# Side-chain choices in a minibinder against dethiobiotin synthetase

The surface that this binder covers on cyanobacterial dethiobiotin synthetase centres on one helix, where nonpolar side chains lie beside small hydroxyl-bearing ones. Around it are the loop leading into that helix, the target's N-terminus and a tryptophan near its C-terminus. All structures and effects on binding described here come from computer modelling rather than measurement.

Target sequence: MNYETARKILIDQTIATDENPEALLLRMQQGKPPIPGQITSILLALKVMFEGLKEATNIDRELAYALYSLTLKAQQLFAIGRKNGVDWPPLFKEDLLRIASACESIFSGVWQT

Starting binder sequence: DSKPIREFYQVASEVLIAVLANGDTRAAIRVLRKARKKFRKVSDPEERAPFLAAIDHNLGALEEMLEAEEAAAN

In silico complex, binder last:
Amino acid sequence: MNYETARKILIDQTIATDENPEALLLRMQQGKPPIPGQITSILLALKVMFEGLKEATNIDRELAYALYSLTLKAQQLFAIGRKNGVDWPPLFKEDLLRIASACESIFSGVWQT
Amino acid sequence: DSKPIREFYQVASEVLIAVLANGDTRAAIRVLRKARKKFRKVSDPEERAPFLAAIDHNLGALEEMLEAEEAAAN
Repeated sequence: MNYETARKILIDQTIATDENPEALLLRMQQGKPPIPGQITSILLALKVMFEGLKEATNIDRELAYALYSLTLKAQQLFAIGRKNGVDWPPLFKEDLLRIASACESIFSGVWQT
Repeated sequence: DSKPIREFYQVASEVLIAVLANGDTRAAIRVLRKARKKFRKVSDPEERAPFLAAIDHNLGALEEMLEAEEAAAN
């Protein structure tokens, strides 16, 4: 997975329209769990982003908004779904915390484990 | 939920620990290859198919990552 593919994967997960019906945030809005392997793909893409950006001083605005959405909007949708009776998979909250930690690592330039 | 779903989540967790915590892309590939052999033995094709698709997709991504890591080391 190269940098441009990883960047596209991350941005595509935040599209809340029918253009990308498998987008994580769209699935969460619909009360649907992630597709098998989807969280792994997102986290691998975040690792590739970290490696590509660790010596950079700038992040493009479109990527920055995707990272913001994957942390805060995903957490909000998880909480809303739980409040509305959605039965999220057992480790899904832990996966969202891993995504947030990876996004923090990208912004800080230091990989958080 | 079902036993295959729980086993797949355990595999996914091992892959993520190997790459994200340990920086060991080869170990993650080995975990997924071992999991693929196990999931190929699930007798119901409709039950096994989505897990094998996920494993093959994540293997492809990891193998490309390993190639990039090895190129950068040279």

The 74-residue binder meets this surface with its first and third helices. From helix 1, Phe8 rests on the target's loop at Pro36 and Gly37, while Leu16, Val19 and Leu20 together cover target Thr40, Leu43, Leu44, Lys47 and Trp111. From helix 3, Asn58 hydrogen-bonds to target Gly37 and Ser41, and Leu62 and Met65 lean on target Leu44. Each trial modifies the incumbent, the best design up to that point.

## Trial 1

Given the substitution of alanine 61 to leucine, the variant is expected to surpass the starting design in binding the target. Ala61, on helix 3, only grazes target Met1 and Leu44. Leucine reaches further, settling against target Met1, Ile9 and Ser41, and its backbone hydrogen-bonds to that of Met1. The larger nonpolar side chain probably fills space that alanine leaves empty. This variant becomes the incumbent.

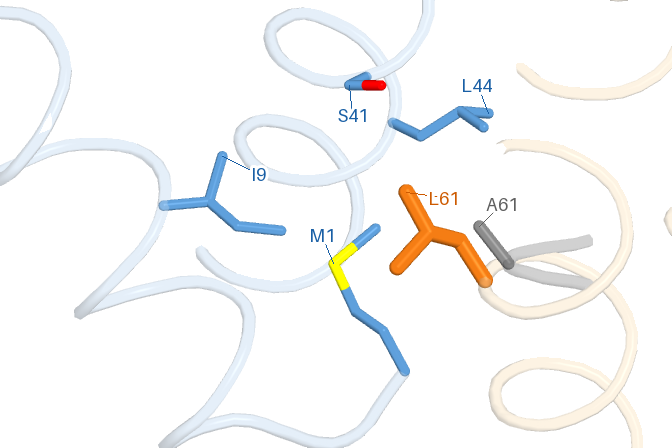
Alanine 61 to leucine, with the old side chain in gray, the new one in orange, and target Met1, Ile9, Ser41 and Leu44 in blue. Dashes in these pictures mark polar contacts in a single prediction; the description keeps to bonds found in a majority of the models.

## Trial 2

Changing proline 50 to arginine, phenylalanine 51 to aspartate and histidine 57 to phenylalanine is predicted to be strongly affinity-reducing. All three sit on helix 3. Arg50 and Phe57 make fuller contact than their predecessors with target Pro36 and Ser41, respectively, but Asp51 loses the contact that Phe51 has with Pro36. Trading a ring for a charge there may be costly, although the trial cannot separate the three effects. The incumbent stays.

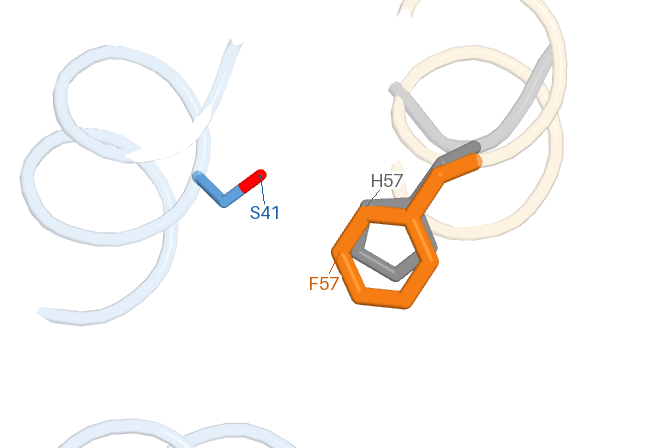
Histidine 57 to phenylalanine, beside target Ser41.

## Trial 3

With leucine 61 changed to asparagine, the binder is predicted to grip the target far less well. Asn61 keeps the packing and backbone hydrogen bond with target Met1 but lets go of Ile9 and Ser41. A hydrogen bond gained between binder Glu64 and the target's Met1 backbone does not compensate. Asparagine is near leucine in size, which suggests that nonpolar character matters here. Leu61 is retained.

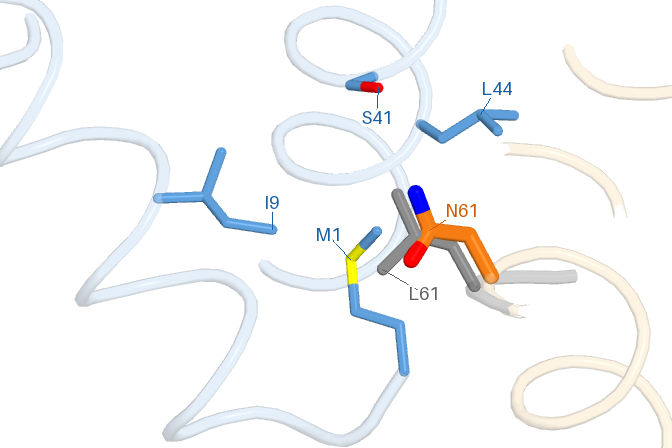
Leucine 61 to asparagine, with target Met1, Ile9, Ser41 and Leu44.

## Trial 4

Modelled binding after changing leucine 16 to phenylalanine is far worse than that of the incumbent. Leu16, on helix 1, lies across target Thr40 and Leu43. The ring keeps Leu43 but leaves Thr40 and meets target Arg98 instead. A broad, rigid side chain apparently fits less well against the target helix, and Leu16 stays.

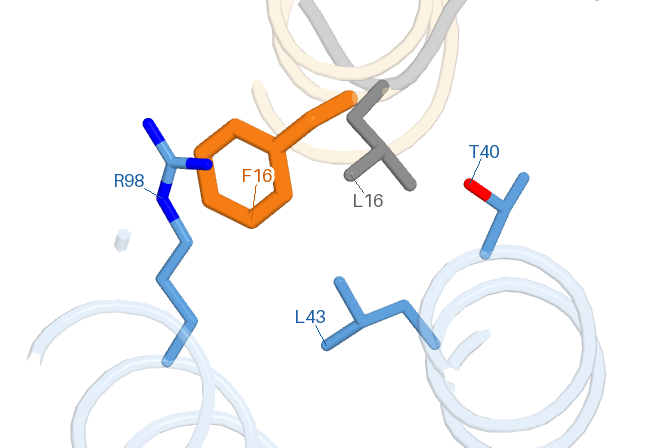
Leucine 16 to phenylalanine, with target Thr40, Leu43 and Arg98.

## Trial 5

Given asparagine 58 to methionine, the variant is expected to fall short of the incumbent in binding. Both side chains reach from helix 3 to target Thr40, but methionine lacks the amide that hydrogen-bonds to target Ser41. Binder Leu61 also loses touch with Ser41, and binder Leu20 loses its backbone hydrogen bond to target Trp111. Asn58, which is kept, may therefore help seat the wider interface.

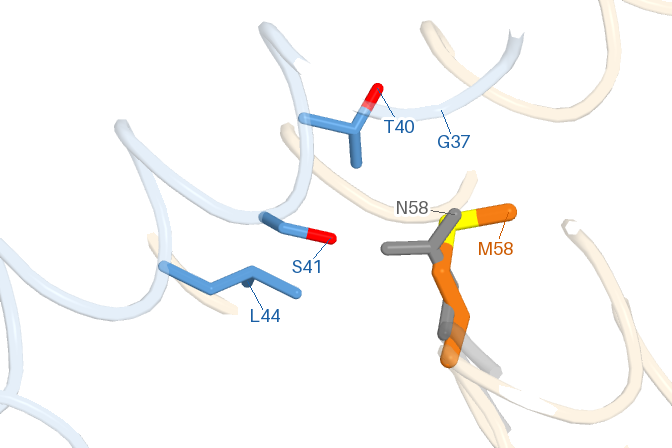
Asparagine 58 to methionine, with target Gly37, Thr40, Ser41 and Leu44.

## Trial 6

The combination of leucine 20 to isoleucine, leucine 61 to lysine and leucine 62 to glutamine is computed to reduce affinity sharply. In the incumbent, Leu20 covers target Leu43, Lys47 and Trp111, Leu61 covers target Met1, Ile9 and Ser41, and Leu62 meets target Leu44. The variant cannot be placed reliably on the target, so its contacts are unknown. Putting polar groups on the nonpolar face of helix 3 is a plausible cause, but no single substitution can be blamed. None is kept.

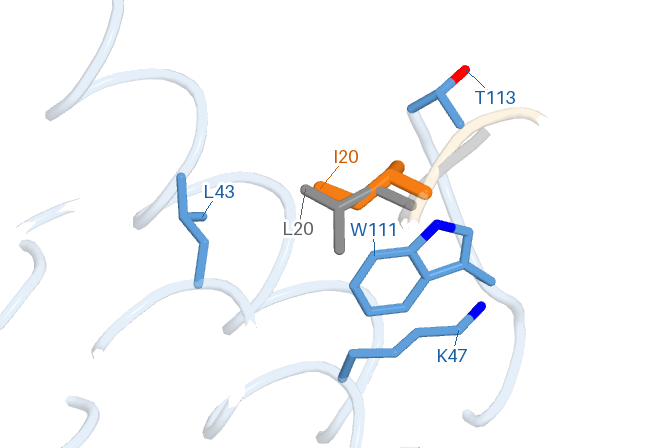
Leucine 20 to isoleucine, overlaid on the incumbent's pose near target Leu43, Lys47 and Trp111.

## Trial 7

With valine 15 to threonine, leucine 61 to arginine and glutamate 64 to asparagine, the binder's predicted grip is much weaker. Beforehand, Val15 on helix 1 skims target Thr40, while Leu61 and Glu64 on helix 3 both rest on target Met1. No dependable bound arrangement emerges afterwards. A charged residue at position 61 may suit the nonpolar surroundings poorly, though the other substitutions could contribute. The incumbent stands.

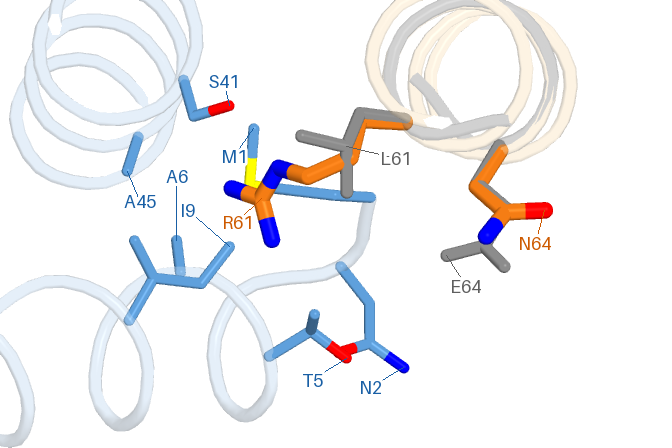
Leucine 61 to arginine and glutamate 64 to asparagine, overlaid on the incumbent's pose near target residues including Met1, Ile9 and Ser41.

## Trial 8

After phenylalanine 8 to leucine, lysine 38 to glutamate and glutamate 64 to serine, computed binding falls far below the incumbent's. Phe8 originally covers target Pro36 and Gly37, Glu64 touches target Met1, and Lys38 on helix 2 has no lasting target contact. How the variant docks is uncertain. Aromatic rings often stack well on proline, so losing Phe8 is a reasonable suspect, but it is not tested alone. All three substitutions are dropped.

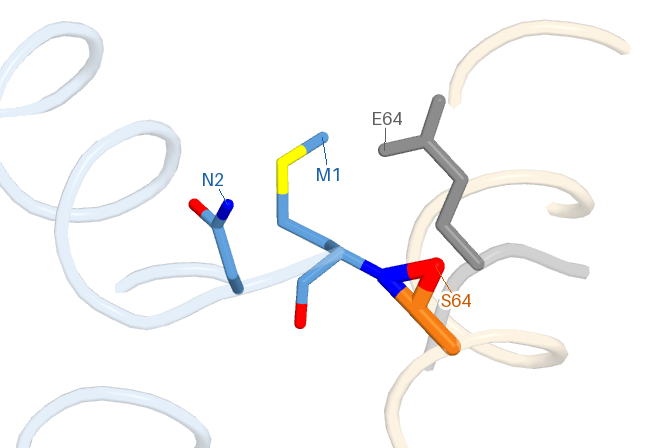
Glutamate 64 to serine, with target Met1 and Asn2.

## Trial 9

Given valine 19 to aspartate, the variant is expected to bind far more weakly than the incumbent. Val19, on helix 1, sits against target Leu44, whereas the aspartate variant has no trustworthy placement. Burying a carboxylate against leucine would strip away its water without supplying a polar partner, which probably explains the loss. Val19 remains.

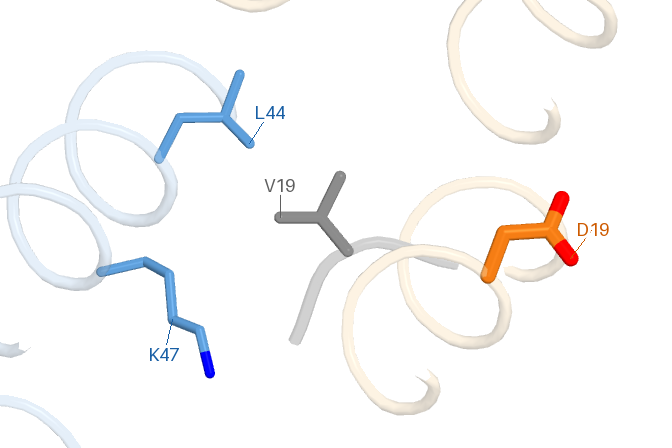
Valine 19 to aspartate, overlaid on the incumbent's pose beside target Leu44 and Lys47.

## Trial 10

Leucine 20 to methionine is predicted to be affinity-reducing. At this helix 1 site, methionine touches the same target residues, Leu43, Lys47 and Trp111, and preserves the backbone hydrogen bond to Trp111. Binder His57 even gains a hydrogen bond to target Ser41. The contacts do not explain the decline, though ordering a more flexible side chain may carry a cost. Leu20 is kept.

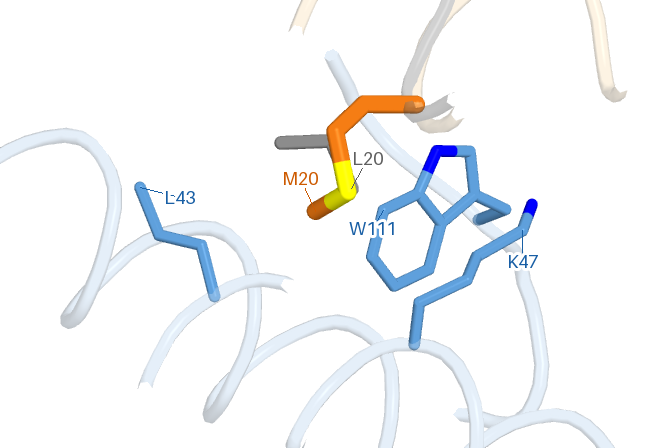
Leucine 20 to methionine, with target Leu43, Lys47 and Trp111.

## Trial 11

With leucine 62 changed to tyrosine, the modelled grip on the target is far worse. Leu62 presses on target Leu44 from helix 3, and the variant yields no convincing complex. Tyrosine may be too bulky for this spot, or its hydroxyl may lack a partner. The incumbent is unchanged.

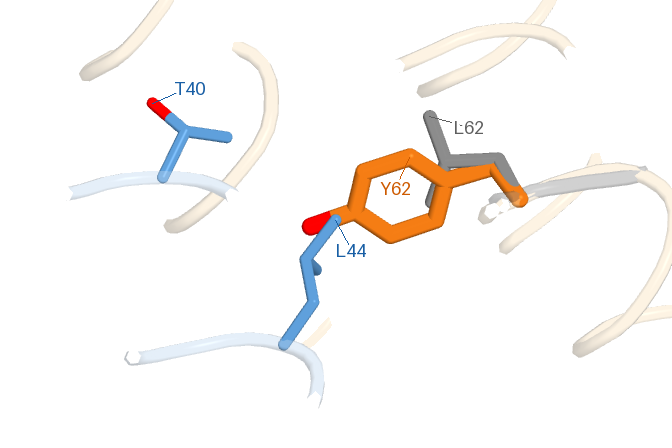
Leucine 62 to tyrosine, overlaid on the incumbent's pose beside target Thr40 and Leu44.

## Trial 12

Predicted binding after changing isoleucine 5 to glutamate is better than that of the incumbent. Neither residue contacts the target consistently, so the interface offers no direct explanation. Position 5 lies near the start of helix 1, where a negative charge can complement the helix dipole and might steady the binder. Glu5 joins Leu61 in the new incumbent.

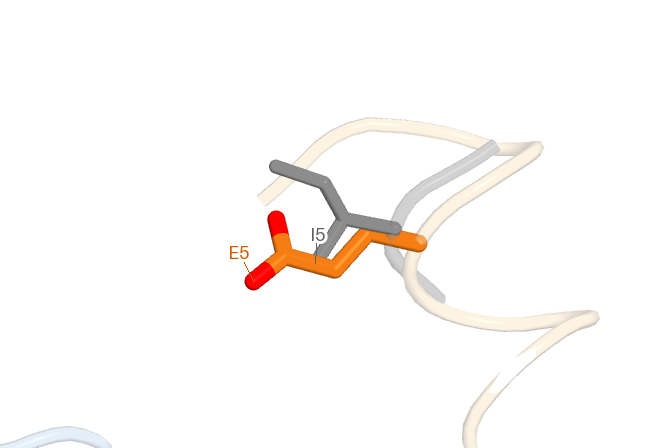
Isoleucine 5 to glutamate, with no target residue near enough to draw.

## Trial 13

Given proline 50 to arginine alone, the variant is expected to roughly equal the incumbent in binding. Either residue merely brushes target Pro36 from helix 3. This suggests that the loss in trial 2 involves position 51, position 57 or the combination. Pro50 stays.

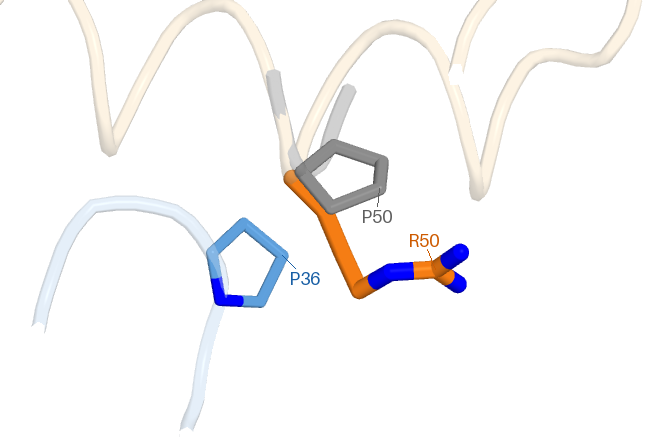
Proline 50 to arginine, beside target Pro36.

## Trial 14

Leucine 20 to tyrosine is computed to be about affinity-neutral. Tyr20 still covers target Leu43, Lys47 and Trp111, and it exchanges backbone hydrogen bonds to Lys47 and Trp111 for a bond to the Leu43 backbone. Nearby, binder Val19 gains contact with target Lys47, while binder Leu16 loses target Thr40. Gains and losses seem to cancel, and the incumbent keeps Leu20.

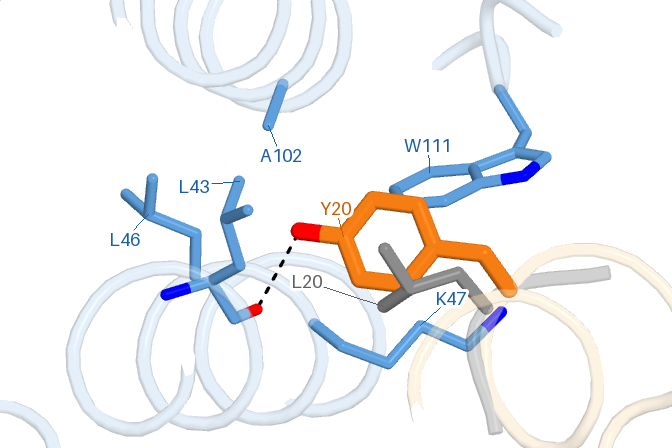
Leucine 20 to tyrosine, with target Leu43, Leu46, Lys47, Ala102 and Trp111.

## Trial 15

With aspartate 1 to serine, alanine 12 to methionine and isoleucine 17 to threonine, the binder is predicted to grip the target better. Position 1, in the opening loop, and position 17, on helix 1, make no persistent target contact before or after. Also on helix 1, Met12 lies against target Thr40, which Ala12 hardly reaches. Binder Asn58 gains a hydrogen bond to the target's Ser41 backbone, while binder Phe51 eases off target Pro36. Met12 offers the most visible explanation, but the credit belongs to the set, and all three are carried forward.

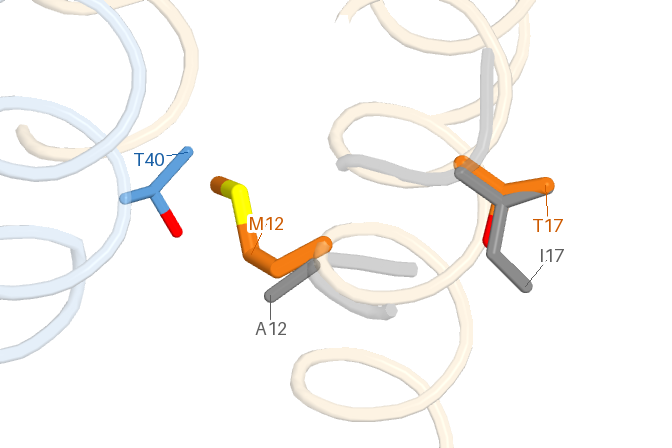
Alanine 12 to methionine and isoleucine 17 to threonine, with target Thr40.

## Trial 16

Expected binding after changing phenylalanine 51 to alanine is on par with that of the incumbent. The ring on helix 3 now has only a glancing contact with target Pro36, so little seems lost when alanine gives it up. Because both the replacement and the background differ, this does not show that the aspartate of trial 2 is harmless. Phe51 is retained.

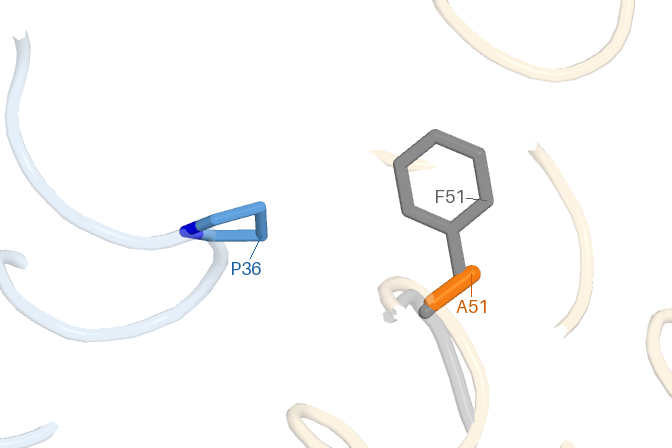
Phenylalanine 51 to alanine, beside target Pro36.

## The resulting design and what the target favors

The best design overall combines the substitutions of trials 1, 12 and 15, giving Ser1, Glu5, Met12, Thr17 and Leu61. It is predicted to bind far better than the start, and its interface is modelled with confidence.

Final binder sequence: SSKPEREFYQVMSEVLTAVLANGDTRAAIRVLRKARKKFRKVSDPEERAPFLAAIDHNLGLLEEMLEAEEAAAN

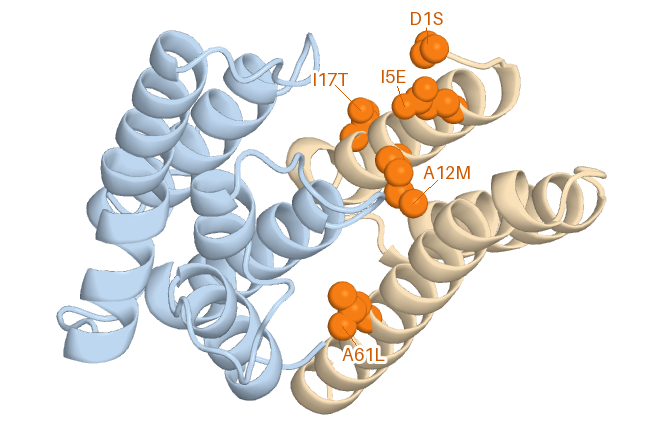
The whole final complex, with the target in pale blue, the binder in pale orange and the side chains that differ from the start as orange spheres.

The predictions favor a mostly nonpolar binding face around a polar anchor, binder Asn58, which hydrogen-bonds to target Gly37 and Ser41. On helix 3, they favor leucine at position 61 against target Met1, Ile9 and Ser41, and leucine at 62 against target Leu44. On helix 1, they favor Leu16 and Val19 along the target helix, with leucine or tyrosine at 20 beside target Trp111. Binder Phe8 over target Pro36 and binder Met12 on target Thr40 extend this face, although neither is tested alone. Away from the interface, glutamate is preferred to isoleucine at binder position 5, and at its edge arginine at 50 or alanine at 51 makes little difference.

The predictions argue against polar or charged replacements at binder positions 19 and 61, aromatic rings at 16 and 62, and methionine at 20 or in place of the amide at 58.